# Fitting a minibinder to the helices and strands of a Planococcaceae cytotoxin

A tyrosine stands among lysines on a helix of the target, a cytotoxin from Planococcaceae. Nearby runs a strand in which glutamates alternate with hydrophobic residues.

Target sequence: MFELEITNKFKKSYKKFHKNEQKAVSEALKLLATAPPFQPSLRTKRIEGTKSTFEATPNINIRISWEYSQTAEQTLILRNCGHHHDLLRNP

Starting minibinder, 85 residues: SRAELRALLREIRKHVRFVRDAGLPTGLLRISARIARRYEQEIPRRAASLRFVLAGPRVKRNENGEESYVYRRVAADPADLAAAQ

Co-folded model of the target and the binder:
């Protein structure tokens, strides 16, 4: 199981979502923590233009940006979350 | 300073609330080494007052040599522990 390091930016973006959107994000976070990032339902892929930032897709409208921690073993850094194109502008 | 301490206590509260609201069994809290050393006792005390027990800290260094203290959640309440399993 991976540990999650949750950035202040992620927390701030998460708080802006409606409760049903927060629930979708939370379910995706549980999957990220318990399963390899290549699980089909997350549609994990590297964000173009970045060396090591990945996206996960909780549903059609929402994206999560994350990366592997280089300083803590078995840890993912949650960078940001947001709607579709807003996330890609600020991953 | 009093403002610095208030900001720290607020950050810890926001972290605890996030982890609980999201229903996560895990969640690392990272605090700069300067702040963590200065308020060493206040950090676990604040978390414990919110029924959120922290393990650690472990000191981690980034690429620029900057140190931070990393704390892990330890379940302090049977309900929290059961939910984490």
């Amino acid at each position: 199981m991976f540990e999650l390091e949750i950035t202040n930016k992620f927390k701030k973006s998460y708080k802006k979502f409606h409760k049903n959107e927060q629930k979708a994000v939370s379910e995706a976070l549980k999957l990220l923590a318990t399963a390899p990032p290549f699980q089909p339902s997350l549609r994990t892929k590297r964000i173009e233009g970045t060396k090591s930032t990945f996206e996960a897709t909780p549903n059609i409208n929402i994206r999560i940006s994350w990366e592997y921690s280089q300083t803590a073993e078995q840890t993912l850094i949650l960078r940001n979350c947001g709607h579709h194109h807003d996330l890609l502008r600020n991953p | 300073s009093r403002a610095e301490l208030r900001a720290l206590l607020r950050e810890i509260r926001k972290h605890v609330r996030f982890v609980r609201d999201a229903g996560l069994p895990t969640g690392l809290l990272r605090i700069s080494a300067r702040i963590a050393r200065r308020y060493e006792q206040e950090i676990p005390r604040r978390a414990a007052s919110l029924r959120f027990v922290l393990a650690g800290p472990r000191v981690k260094r980034n690429e620029n040599g900057e140190e931070s203290y990393v704390y892990r959640r330890v379940a302090a309440d049977p309900a929290d522990l059961a939910a984490a399993q």

Every structure and binding outcome here comes from computation, not experiment.

Initially, the binder's first helix sets Phe18 against that tyrosine, Tyr14. Its first strand pairs with the target strand through Leu28, while binder Arg30 forms a salt bridge with target Glu5. Each variant adds a mutation to the reference, the best design so far, and is compared with it.

## The first helix and second strand

Lys14Asp reverses the charge of a binder helix residue that has no lasting contact with the target. Predicted binding is greatly improved, and the variant becomes the reference. Asp14 only grazes target Lys11, while binder Leu28 gains a backbone hydrogen bond to target Ile6. A negative charge probably suits the lysine-rich target helix, even without close contact.

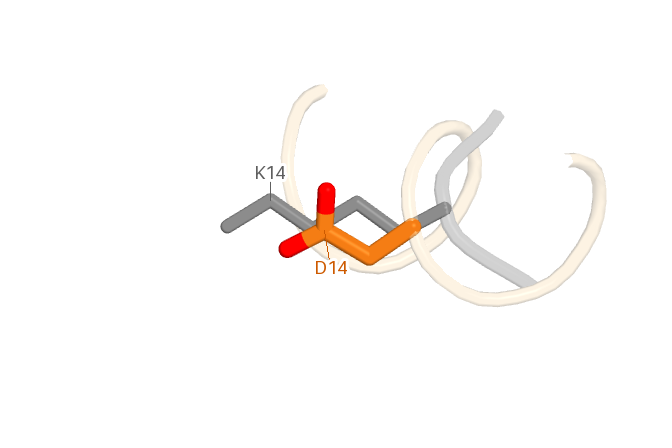
Lys14Asp, with the old side chain gray and the new one orange; target residues, blue in close-ups, are too distant to appear here. These views use one predicted model apiece and draw its polar contacts as dashes; the text follows the consensus of the predictions, so the two can differ.

In the binder's second strand, Lys60Glu replaces a lysine that brushes target Thr71. The mutation is predicted to stabilize the complex and joins Asp14 in the reference. Glu60 hydrogen-bonds to Thr71, and binder His15 now rests against target Ile6. The gain may come from pairing a carboxylate with the threonine hydroxyl.

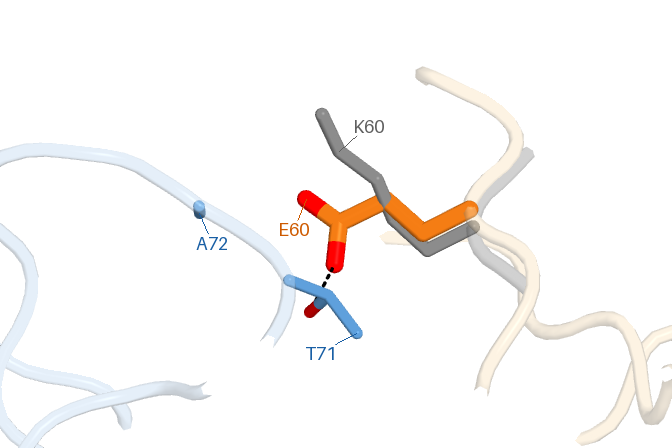
Lys60Glu beside target Thr71 and Ala72.

## The paired strands and their surroundings

Leu28Asp alters the binder residue that lies against target Glu3, Leu4 and Glu5 and makes backbone hydrogen bonds to Leu4 and Ile6. This variant is far less likely to bind, by the model. The backbone bonds survive, but Asp28 sits close to Glu3, so repulsion between like charges probably replaces useful packing.

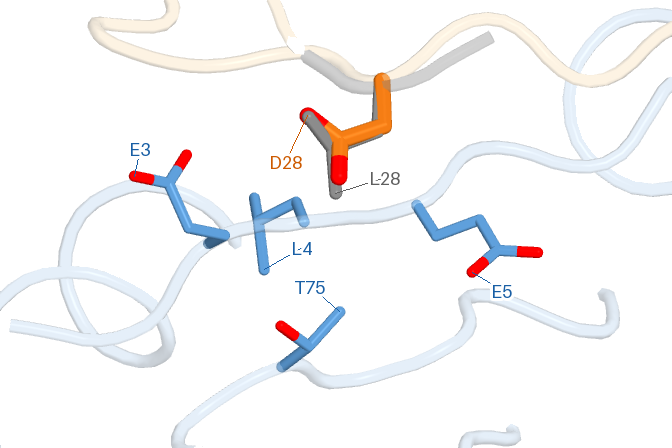
Leu28Asp with target Glu3, Leu4, Glu5 and Thr75.

Asp14Ser removes the binder charge that lightly touches target Lys11 and Lys15. Predicted binding is reduced, so Asp14 stays. Serine just reaches Lys11. With aspartate ahead of both serine and lysine, attraction to the target's positive charges seems to matter, beyond simply removing a repulsive lysine.

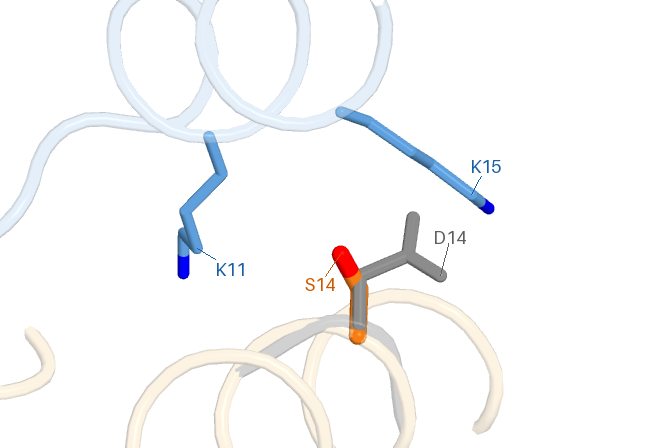
Asp14Ser near target Lys11 and Lys15.

Binder Leu29, in the first strand, makes only glancing contact with target Lys11. Leu29Arg is predicted to weaken binding severely. No reliable arrangement of the complex emerges, so contacts cannot explain the loss. Arginine might repel Lys11 or disturb the binder's own fold.

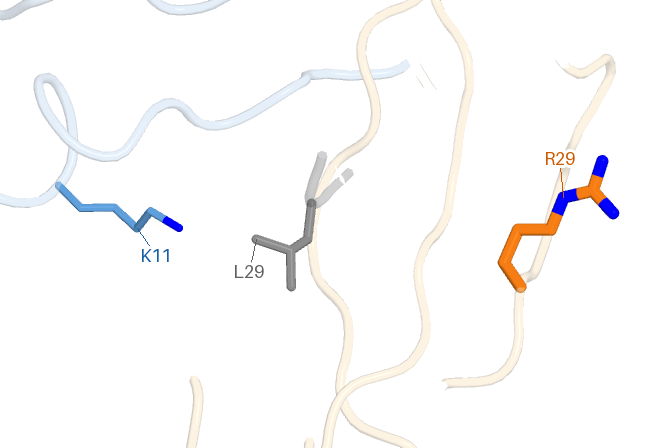
Leu29Arg, overlaid on the reference pose, near target Lys11.

Glu60Trp puts a large aromatic ring where the binder hydrogen-bonds to target Thr71. The change is predicted to destabilize the complex, and Glu60 is kept. Trp60 leans on Thr71 without that bond. Binder Arg72 gains a salt bridge to target Glu3, but binder Asp21 loses its hydrogen bond to target Tyr14. Since lysine also trails glutamate, a hydrogen-bond acceptor appears preferable here.

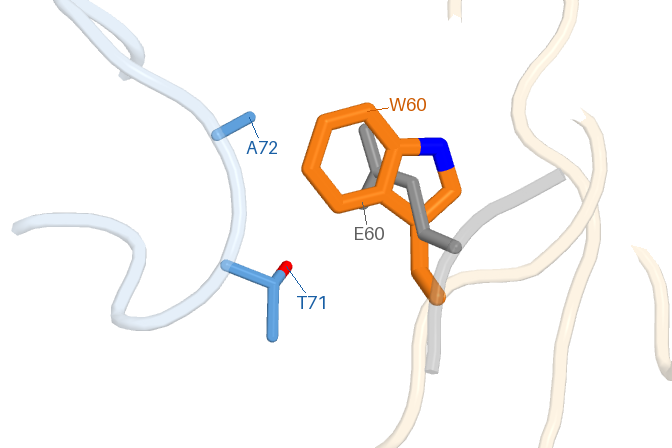
Glu60Trp next to target Thr71 and Ala72.

Leu28Met swaps the branched binder side chain covering target Glu3, Leu4 and Glu5 for a flexible one of similar size. Predicted binding is sharply reduced. Met28 keeps the backbone bonds and the Glu5 contact, but trades Glu3 and Leu4 for target Thr75. Hydrophobicity alone is apparently not enough.

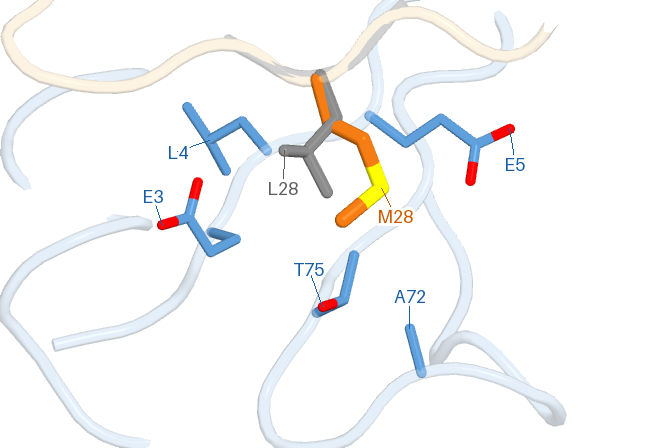
Leu28Met among target Glu3, Leu4, Glu5, Ala72 and Thr75.

## The aromatic patch and adjoining strand

Binder Phe18 nestles among target Ile6, Phe10, Lys11 and Tyr14, and Phe18Trp enlarges its ring. By the model, the variant is much less likely to bind. It cannot be placed on the target with confidence, perhaps because the indole is too bulky for the space.

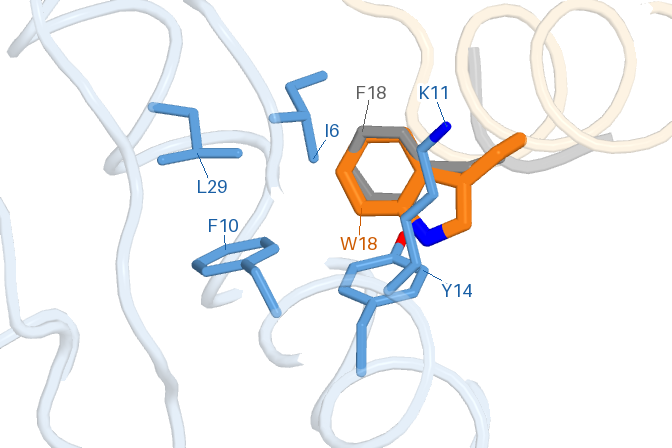
Phe18Trp with target Ile6, Phe10, Lys11, Tyr14 and Leu29.

Leu28Trp brings an indole to the binder position that rests on target Glu3, Leu4 and Glu5. It is predicted to destabilize the complex greatly. Trp28 retains the backbone bonds and reaches target Ala72 and Thr75, but loses its packing against Leu4. Of the residues tried, only leucine covers the whole stretch from Glu3 to Glu5, which suggests that its shape matters.

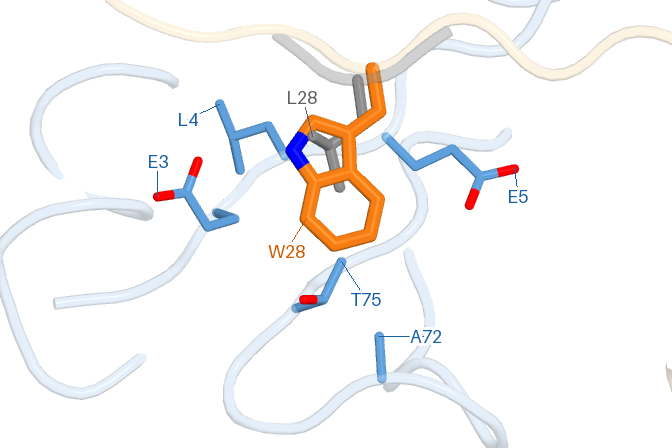
Leu28Trp alongside target Glu3, Leu4, Glu5, Ala72 and Thr75.

Phe18Arg introduces a positive charge where the binder's ring meets target Ile6, Phe10, Lys11 and Tyr14. A large reduction in predicted binding follows, and no dependable pose is found. Burying a charge beside Lys11 is probably costly; together with the tryptophan result, this points to a need for both nonpolar character and suitable size.

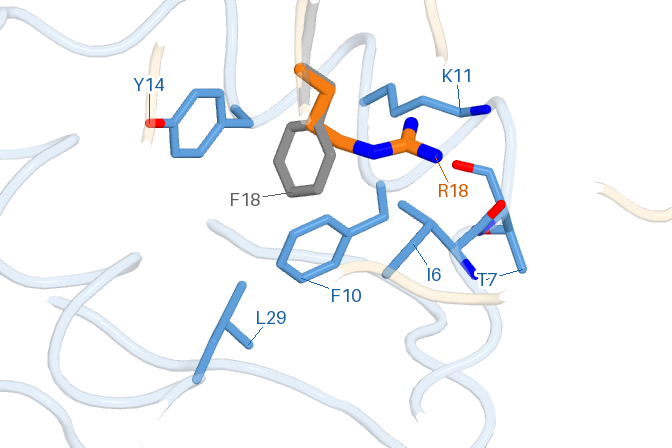
Phe18Arg, superimposed on the reference pose, with target Ile6, Phe10, Lys11 and Tyr14.

## The helix end and connecting loop

In the loop after the binder's first helix, Leu24Phe changes a residue that sits against target Leu29. The mutation is predicted to weaken binding substantially. Phe24 contacts target Leu4 as well as Leu29, and binder Asp14 gains a salt bridge to target Lys15. These gains do not explain the result, although a rigid ring might strain the loop.

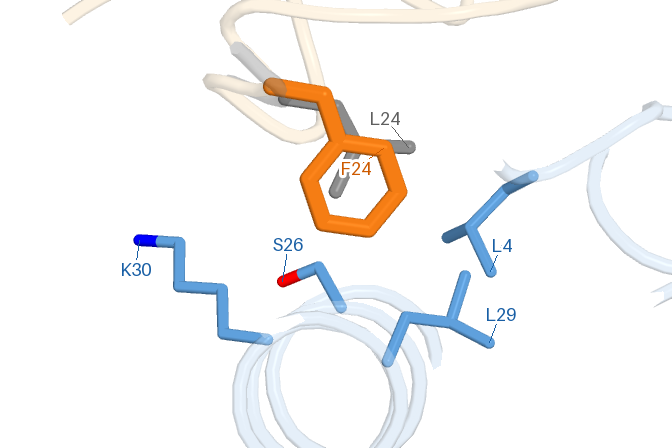
Leu24Phe near target Leu4, Ser26, Leu29 and Lys30.

Asp21Leu replaces a binder helix residue that hydrogen-bonds to target Tyr14 and forms a salt bridge with target Lys19. Predicted binding is greatly reduced. Leu21 still touches the tyrosine but can make neither polar interaction, and nonpolar contact seems a poor substitute.

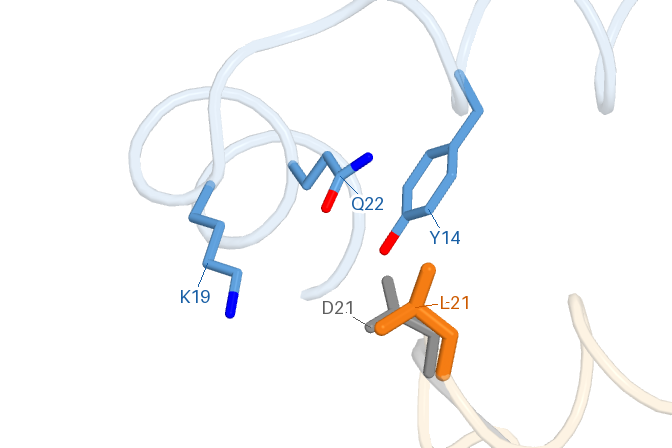
Asp21Leu with target Tyr14, Lys19 and Gln22.

Binder Thr26, in the loop, skims target Phe2, Glu3, Leu4 and Ala33. With Thr26Arg, the design is far less likely to bind, by the model. Its placement becomes uncertain, leaving no contacts to interpret. Despite the nearby glutamate, there may be too little room for arginine.

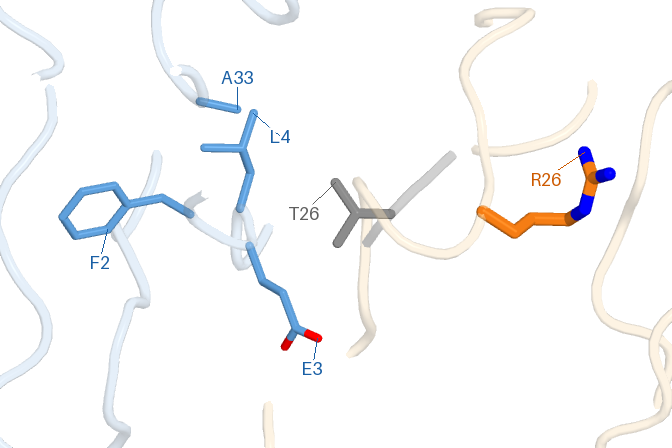
Thr26Arg among target Phe2, Glu3, Leu4 and Ala33.

## The rim of the interface

Glu11Arg reverses the charge of a binder helix residue that lies against target Asn8 and hydrogen-bonds to it. This is predicted to destabilize the complex strongly. Arg11 hardly reaches Asn8, and despite new contacts elsewhere, binder Leu28 loses its packing on target Leu4 and its backbone bond to target Ile6. Losing the Asn8 bond while adding positive charge near the target's lysines may shift the binder.

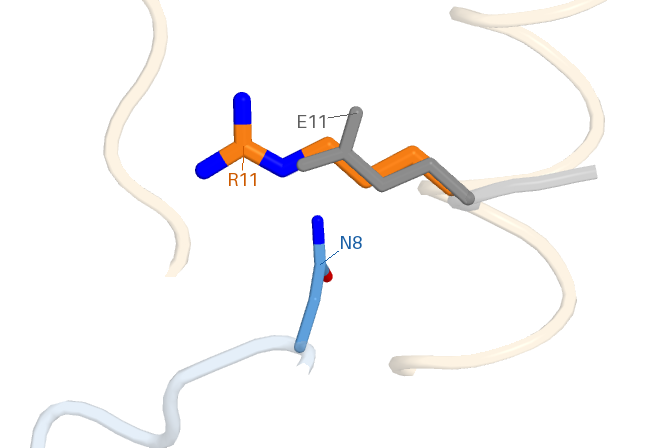
Glu11Arg beside target Asn8.

Ala22Trp enlarges a small binder helix residue in faint contact with target Tyr14, Ser26 and Lys30. Predicted binding is much reduced. Trp22 spreads over target Tyr14, Lys19, Gln22 and Lys23, but the hydrogen bonds from binder Asp21 to Tyr14 and from binder Leu28 to target Ile6 disappear. The ring probably wedges the partners out of alignment.

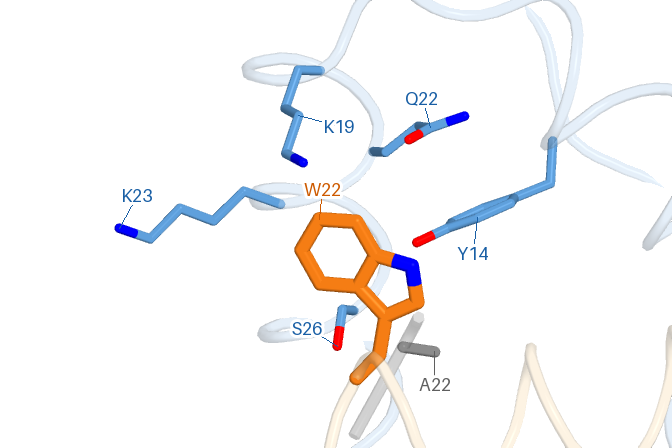
Ala22Trp with target Tyr14, Lys19, Gln22, Lys23 and Ser26.

Glu63Arg flips the charge of a binder loop residue with no consistent target contact. Predicted binding is essentially unchanged, and the reference stays. Arg63 merely brushes target Gln70, presumably too peripheral a contact to matter.

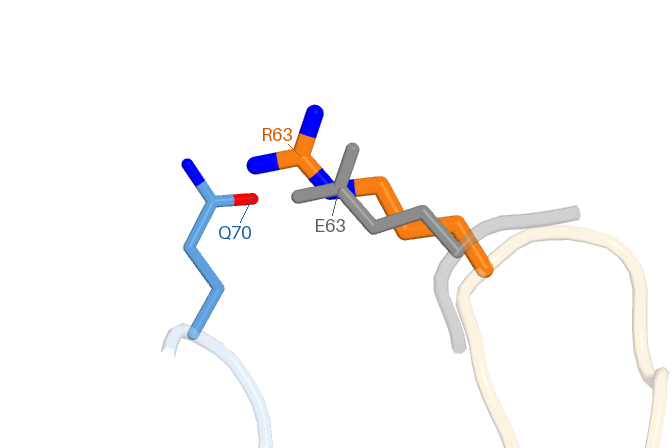
Glu63Arg near target Gln70.

## The whole interface

The best design is Lys14Asp/Lys60Glu, with a confidently modelled interface and predicted binding greatly improved over the start.

Final sequence: SRAELRALLREIRDHVRFVRDAGLPTGLLRISARIARRYEQEIPRRAASLRFVLAGPRVERNENGEESYVYRRVAADPADLAAAQ

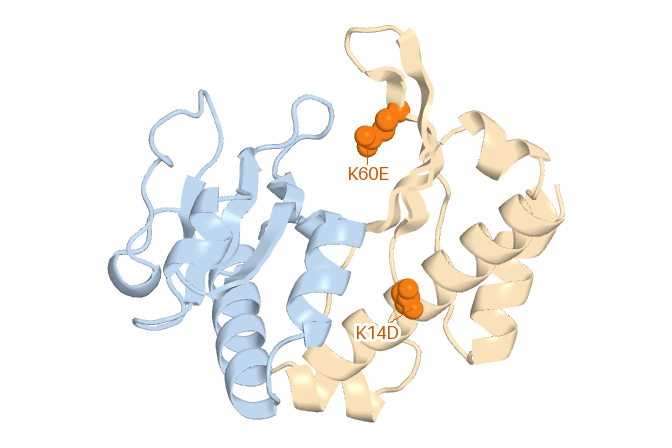
The final complex, with the target pale blue, the binder pale orange and the Lys14Asp/Lys60Glu side chains as orange spheres.

The predictions favor a closely fitted hydrophobic center: binder Phe18 against target Ile6, Phe10, Lys11 and Tyr14, binder Leu24 against target Leu29, and binder Leu28 paired with the target strand. Around it, they favor acidic binder side chains: Glu11 for target Asn8, Asp14 near target Lys11 and Lys15, Asp21 for target Tyr14 and Lys19, and Glu60 for target Thr71. Binder His15 and Arg30 add polar contacts to target Lys11 and Glu5, respectively, though no variant tests them.

On the binder, the predictions argue against arginine at positions 11, 18, 26 and 29, bulkier aromatics at 18, 22, 24, 28 and 60, and aspartate or even methionine at 28. They favor preserving shape, charge pairing and hydrogen bonds over simply touching more of the target.